# Mutating a minibinder against a SUMO-like domain

The starting design is an 85-residue minibinder that lays its third strand alongside a strand of its target, a Rad60/SUMO-like domain-containing protein from Aureobasidium pullulans.

Target: MTSYATDPEMLEPTITVMLMVEKPISGYERLEIKMRRNSSFGKLASLLRTKFDYAAKHVLQTGDLDEWKIIFDTDTPASLKLEDRAQLRFVRSDIEPLDASKIL

Starting design: NSVKIDLRTNRNGRPMTKRESIRRLRRERRRLLRAARTRKGRRAIREAFDILIEAVRRAENDPLGLIIWLFFDDDGDFIAIIARN

Computed backbone of the complex, before any changes:
């Protein structure tokens, strides 16, 4: 019976995240990204660094209202309890005052 | 290990409709499945395209005007779908 029935977790195994990639001078490139809820952000970060040649030292962060937290390589959308369409940014790690380097 | 799929214009130079986009996506899926060497890789391709085709079906706009990238890791597993206008 359940082998053909819908599994709620299987129906919504993915999440959309809204990513802002910080450009070299100023401003952001905006991307809509679909990924598995259990997929590592380390894989996504590595991919983004390959796609954007200026982003070698960028780190992923989640948050809002100027409270941004670093996303680590082993984090997943599920482990961070992200809601669909969560806001992420991909920014230089040594940028103040949301300096991601302080968690290194 | 990326696949770029440009869904902006059809062969006639006009904006690609959602129906045309889904046909294009099915054709790309067939091509990738024929080239895949592993069961894991074929599974990842099917998963990625199921997600992508459903997203196209749900979209309110027609035409969409999107460029799509599908990303797979070195083991062939699906990482992400990235969309931009």
């Amino acid at each position: 019976m359940t082998s053909y029935a819908t599994d709620p977790e299987m129906l919504e195994p993915t999440i959309t995240v809204m990513l802002m990639v910080e450009k070299p001078i100023s401003g952001y490139e905006r991307l809509e990204i679909k990924m598995r809820r259990n997929s590592s952000f380390g894989k996504l970060a590595s991919l983004l660094r390959t796609k954007f040649d200026y982003a070698a030292k960028h780190v992923l962060q989640t948050g809002d209202l100027d409270e941004w937290k670093i996303i680590f390589d082993t984090d997943t959308p599920a482990s961070l309890k992200l809601e669909d369409r969560a806001q992420l940014r991909f920014v230089r790690s040594d940028i103040e005052p949301l300096d991601a380097s302080k968690i290194l | 290990n990326s696949v770029k799929i440009d869904l902006r214009t059809n062969r006639n130079g006009r904006p690609m409709t959602k129906r045309e986009s889904i046909r294009r996506l099915r054709r790309e899926r067939r091509r990738l499945l024929r080239a895949a060497r592993t069961r894991k890789g074929r599974r990842a391709i099917r998963e990625a395209f199921d997600i992508l085709i459903e997203a196209v079906r749900r979209a309110e706009n027609d035409p969409l005007g999107l460029i799509i990238w599908l990303f797979f890791d070195d083991d062939g597993d699906f990482i992400a779908i990235i969309a931009r206008n």

Binder I81 and A83 form backbone hydrogen bonds with target K34 and E32. Binder W69, F71 and I79 cover a helical patch comprising target K43, L47 and K51, while I51 and A55, on the binder's second helix, rest against target T14 and K34. Target R36 forms salt bridges with binder E47 and D77 and also contacts binder F78.

All structures and outcomes described here are computational predictions, and none has been checked by experiment.

## 1. D77T + F78S

D77T + F78S ranks far lower than the starting design. Both third-strand residues originally engage target R36, and the small polar replacements offer neither a charge nor a ring. The mutant cannot be placed reliably on the target, so its contacts are unknown.

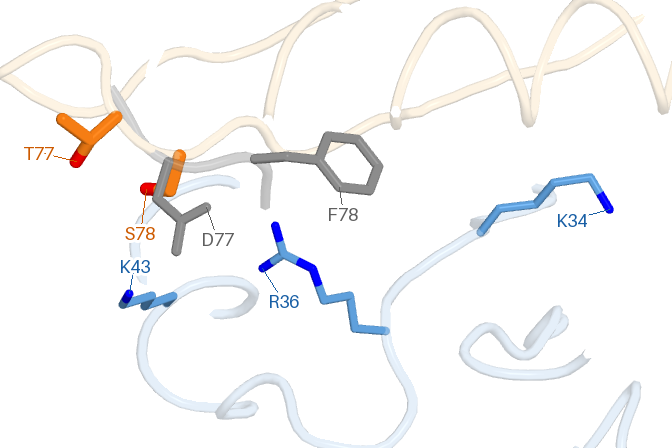
Binder F78S and D77T, laid onto the earlier pose near target K34, R36 and K43, with old side chains gray, new ones orange and target residues blue. The close-ups each come from a single predicted structure, whose polar contacts are dashed; the text goes by what most predictions agree on, which may be fewer bonds.

## 2. D77N + I81L

The pair D77N + I81L is predicted to be very damaging. Asparagine removes the charge that pairs with target R36. Leucine could still make I81's backbone bond to target K34, but generally suits strands less well than isoleucine. With no dependable pose, either change could be responsible.

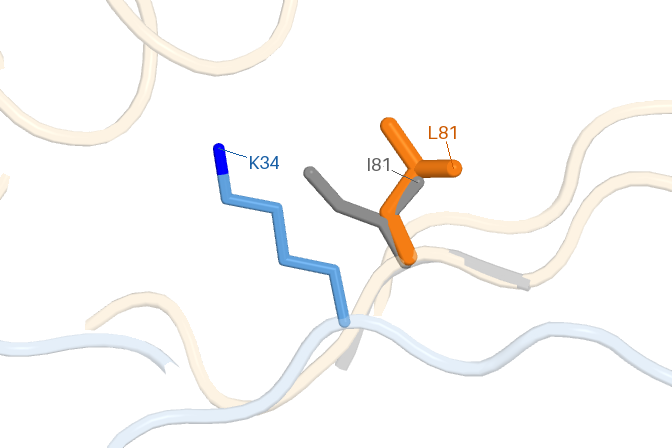
Binder I81L beside target K34.

## 3. E47Q + F71Y

With E47Q + F71Y, the design ranks lower. The salt bridge from binder E47 to target R36 becomes a hydrogen bond, while tyrosine lies against target L47 as phenylalanine does. Losing the charge pair is a plausible cost, although the added hydroxyl may also sit poorly by a hydrophobic surface.

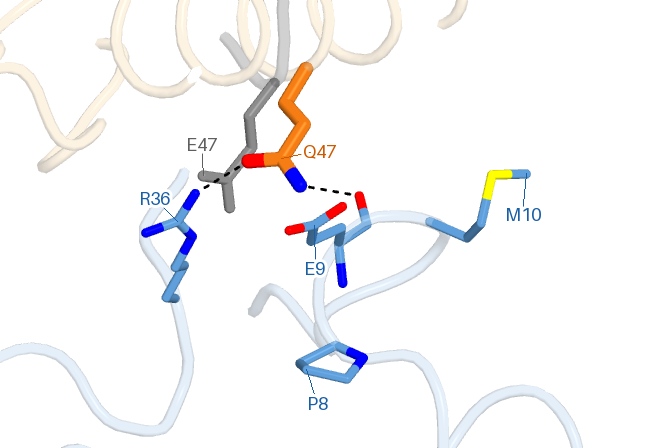
Binder E47Q with target P8, E9, M10 and R36.

## 4. A55M + D77Y

A55M + D77Y ranks far higher and becomes the running best. Methionine keeps the second helix in contact with target K34, and tyrosine trades the salt bridge to target R36 for packing against it. Lysine and arginine have long hydrocarbon stems, which the larger side chains may cover better, though neither mutation can be credited alone.

The binder also shifts. Its F78 moves from target R36 to M35, its F71 reaches target K51, and its D75 gains a backbone hydrogen bond to target R36. Binder I81 now pairs with target E32 instead of K34.

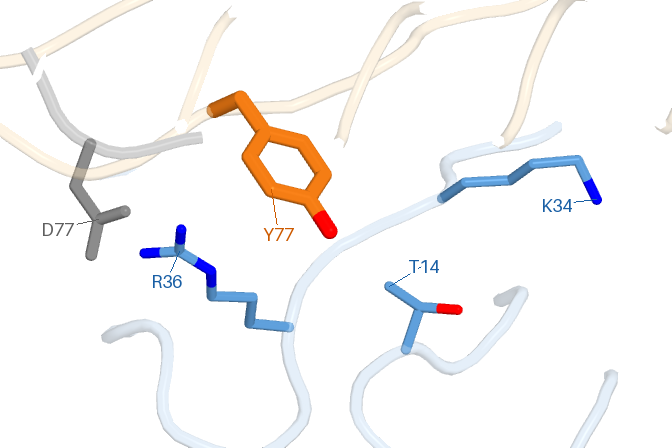
Binder D77Y near target T14, K34 and R36, with the old binder laid onto the new pose.

## 5. M55K + F78M

Adding M55K + F78M is predicted to be severely damaging, and no trustworthy pose emerges. Lysine would bring a like charge toward target K34. Methionine replaces a rigid ring nestled among target M35, S39, K43, L44 and L47, so both repulsion and looser packing are possible causes.

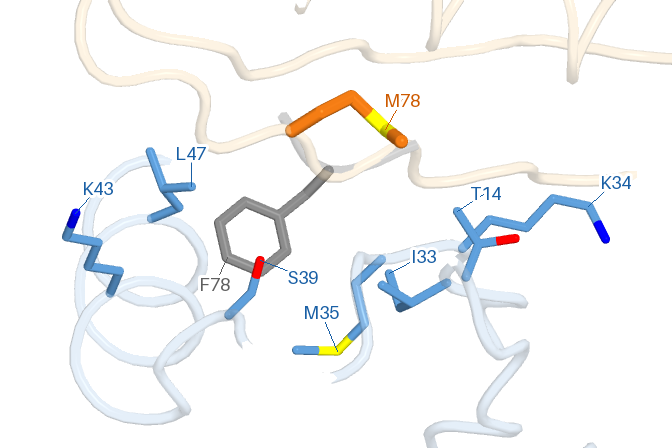
Binder F78M, laid onto the earlier pose among target T14, I33, K34, M35, S39, K43 and L47.

## 6. E47L + I81D

The E47L + I81D mutant ranks far below the running best. Leucine cannot keep the salt bridge to target R36, and aspartate puts a poor strand former next to acidic target E32. These are inferences from the old contacts, since the mutant's placement is uncertain.

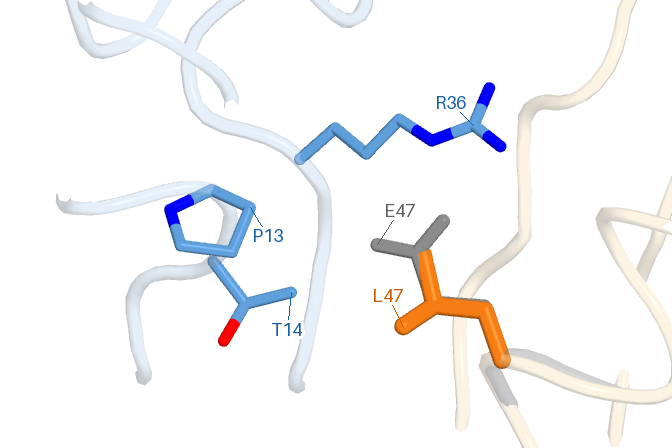
Binder E47L, laid onto the earlier pose near target P13, T14 and R36.

## 7. D75E

D75E is predicted to be advantageous and is carried forward. This loop residue gives up its backbone hydrogen bond to target R36, and the longer glutamate finds no lasting partner. The benefit may come from the accompanying shift: binder G76 takes over the bond to target R36, binder I51 reaches target K34, and binder F78 leaves target M35 and S39 for T14. Binder F71 loses touch with target K51.

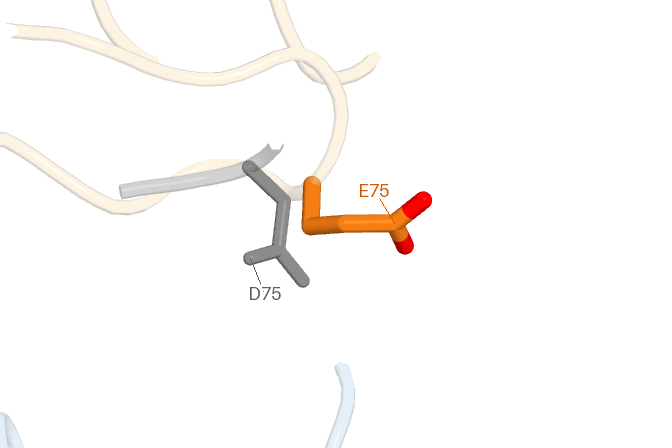
Binder D75E, with no target residue near enough to draw.

## 8. Y77H

On its own, Y77H ranks far lower. In the running best, the tyrosine hydrogen-bonds to target N38, whereas the mutant has no clear bound arrangement. Histidine is also aromatic but shorter and more polar, which suggests that reach or packing surface matters here.

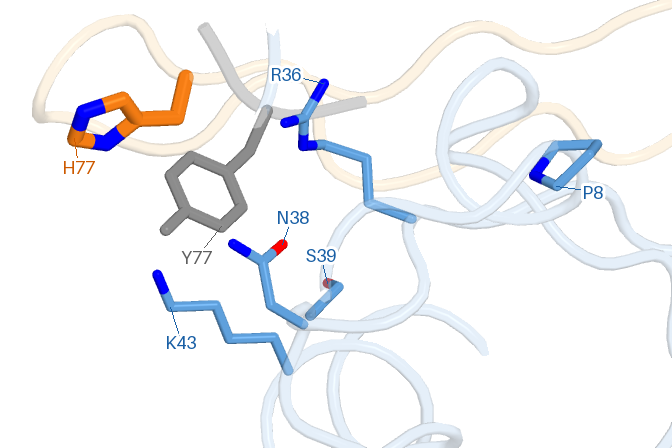
Binder Y77H with target P8, R36, N38, S39 and K43.

## 9. F71L + F78L

F71L + F78L is predicted to be highly damaging. Before the change, binder F71 leans on target L47, and binder F78 on target T14 and R36. Leucine preserves hydrophobicity but lacks a broad, flat face. Shape may therefore matter at one or both sites, though the mutant's pose is too uncertain to show how.

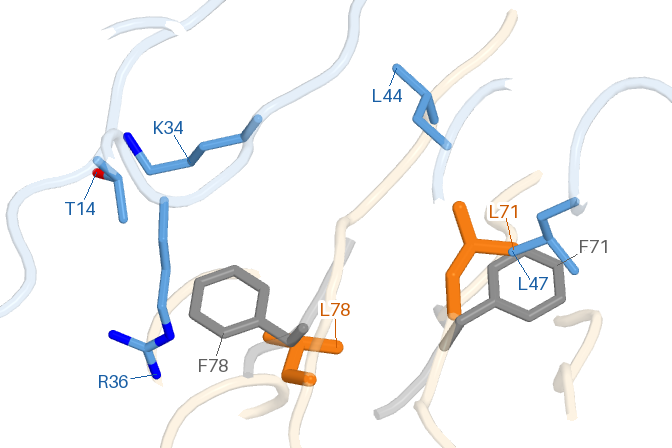
Binder F78L and F71L with target T14, K34, R36, L44 and L47.

## 10. A80G + R84Q

A much lower rank follows from A80G + R84Q. In the running best, binder A80 pairs with the backbone of target K34, and binder R84 forms a salt bridge with target E32. Glycine may loosen the strand, and glutamine removes the charge, but there is no reliable mutant complex to inspect.

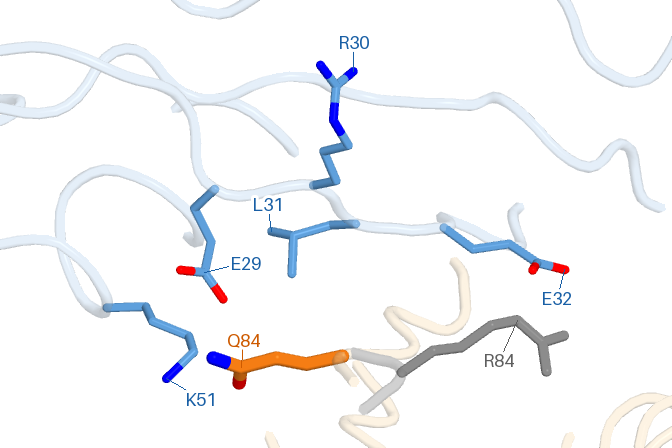
Binder R84Q, laid onto the earlier pose near target E29, R30, L31, E32 and K51.

## 11. M55D + F71L

M55D + F71L ranks far lower. Aspartate still touches target K34 and adds a salt bridge, while leucine stays on target L47. However, the binder moves, gaining contacts with target M35, S39 and K43 while its G76 releases target R36 and its F78 leaves target T14. A new charge pair does not guarantee a better interface.

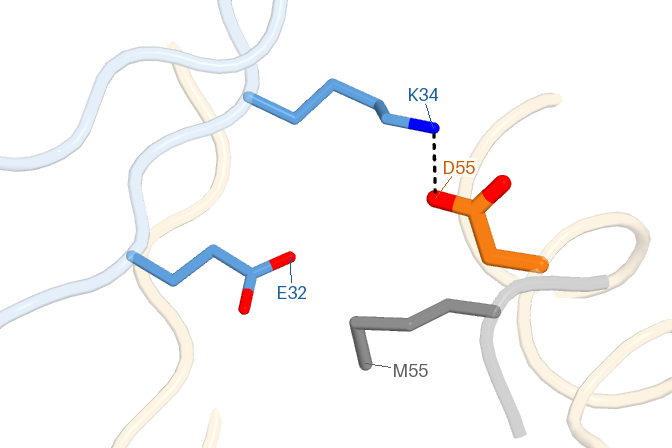
Binder M55D beside target E32 and K34.

## 12. K40M + G41A

K40M + G41A ranks higher, and both mutations join the running best. Where lysine has no persistent contact, methionine reaches target L11, extending the hydrophobic interface to a loop. Binder position 41 has no regular partner before or after, but alanine may steady the second helix. Their contributions cannot be separated.

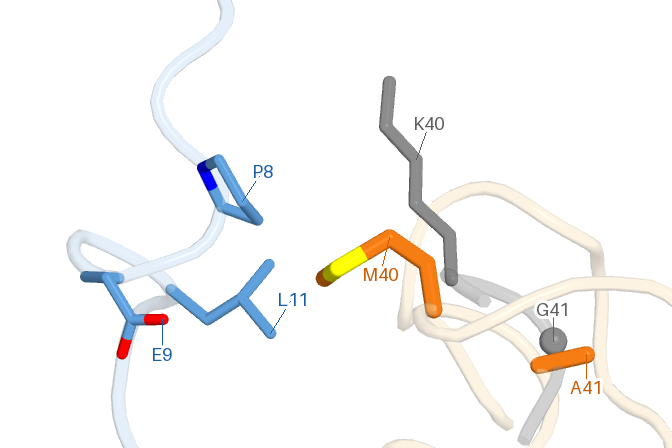
Binder K40M and G41A near target P8, E9 and L11.

## 13. M55D + Y77D

The combination M55D + Y77D is predicted to be strongly damaging. The aspartates form salt bridges with target K34 and R36, but binder D55 also sits near the like charge of target E32. Tyrosine's packing against target L11, R36 and N38 is gone, and binder M40 and R43 slip off target L11. Covering this basic patch seems more useful than simply matching its charge.

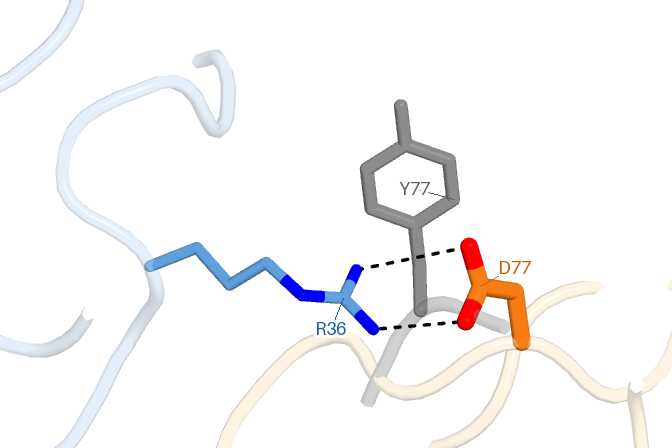
Binder Y77D beside target R36, with the old binder laid onto the new pose.

## 14. F78T

The single mutation F78T ranks far lower. Phenylalanine presses against target T14 and R36, whereas threonine only grazes target K34, M35 and R36. The binder shifts, losing the M40 and R43 contacts with target L11 and the G76 bond to target R36. The ring probably helps seat the surrounding interface.

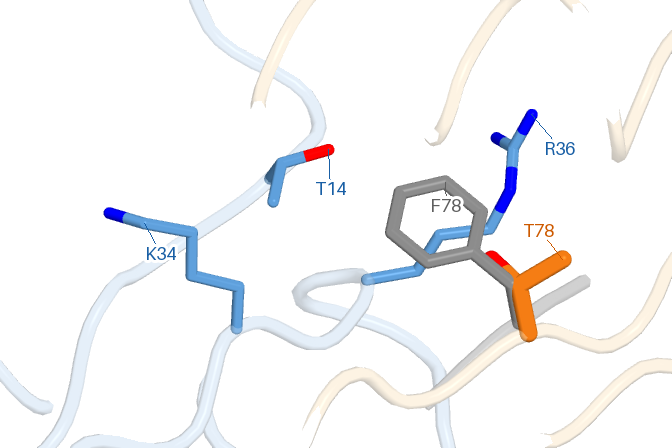
Binder F78T with target T14, K34 and R36.

## 15. R43S + F71I

R43S + F71I is predicted to be very damaging. Serine loses arginine's contact with target L11, and isoleucine keeps target L47 but misses K51, which binder F71 again reaches in the running best. New backbone bonds form in the altered pose, apparently without making up for the lost side-chain packing.

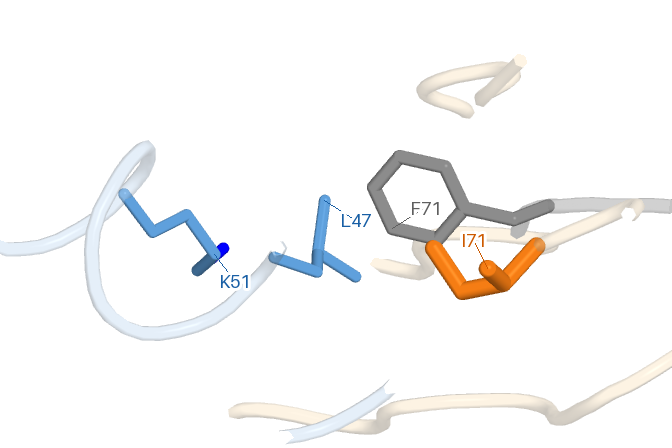
Binder F71I beside target L47 and K51.

## 16. M40R + F71L

With M40R + F71L, the design ranks much lower. Arginine does not keep methionine's contact with target L11, and leucine touches target L47 without reaching K51. As the pose changes, binder R43 also leaves target L11 and binder I51 leaves target T14, suggesting a less well seated second helix.

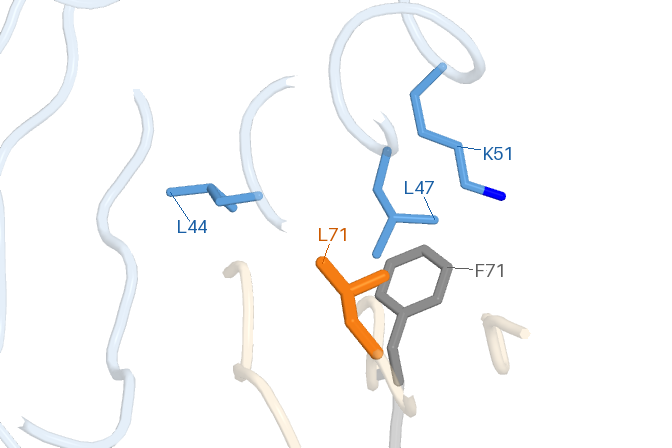
Binder F71L with target L44, L47 and K51.

## 17. F71L + Y77L

F71L + Y77L ranks lower. Binder L71 only brushes target K43 and L47. Binder L77 still covers target R36 and N38, but lacks the contact with target L11 and the hydrogen bond to N38. The drop is smaller than for the other F71L mutants, suggesting that their partner mutations carry part of the cost and that leucine partly substitutes for tyrosine.

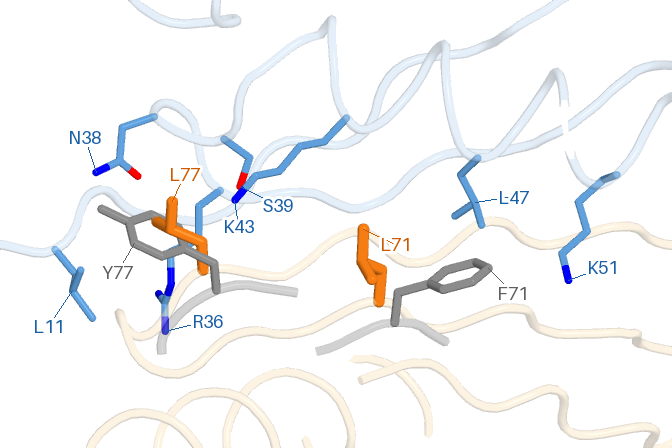
Binder Y77L and F71L with target L11, R36, N38, S39, K43, L47 and K51.

## The overall best design

Mutant 12 is the overall best, carrying K40M + G41A + A55M + D75E + D77Y. It ranks far higher than the start, and its interface is predicted with confidence.

Final design: NSVKIDLRTNRNGRPMTKRESIRRLRRERRRLLRAARTRMARRAIREAFDILIEMVRRAENDPLGLIIWLFFDDEGYFIAIIARN

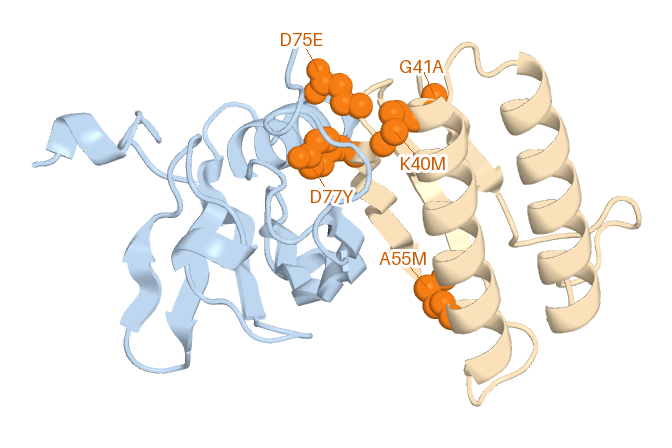
The whole final complex, with the target pale blue, the binder pale orange and side chains that differ from the start as orange spheres.

## What this target wants from a binder

The predictions favor a paired strand surrounded by bulky side chains. Binder A80 and I82 bond to the backbone of target K34 and E32, while hydrophobic binder W69, F71, I79 and I81 cover the neighboring helix and strand.

Around target R36, they favor tyrosine at binder position 77 and phenylalanine at 78, each supported by a single mutation. Glutamate is preferred to aspartate at binder position 75, apparently indirectly. Paired mutations suggest, less firmly, phenylalanine at 71, methionines at 40 and 55 against target L11 and K34, and keeping binder R43 on target L11. They also support the salt bridges from binder E47 and R84 to target R36 and E32.

The predictions argue against shrinking the aromatic side chains, placing charges at binder positions 40, 55 or 77, and putting glycine or aspartate into the paired stretch of the strand.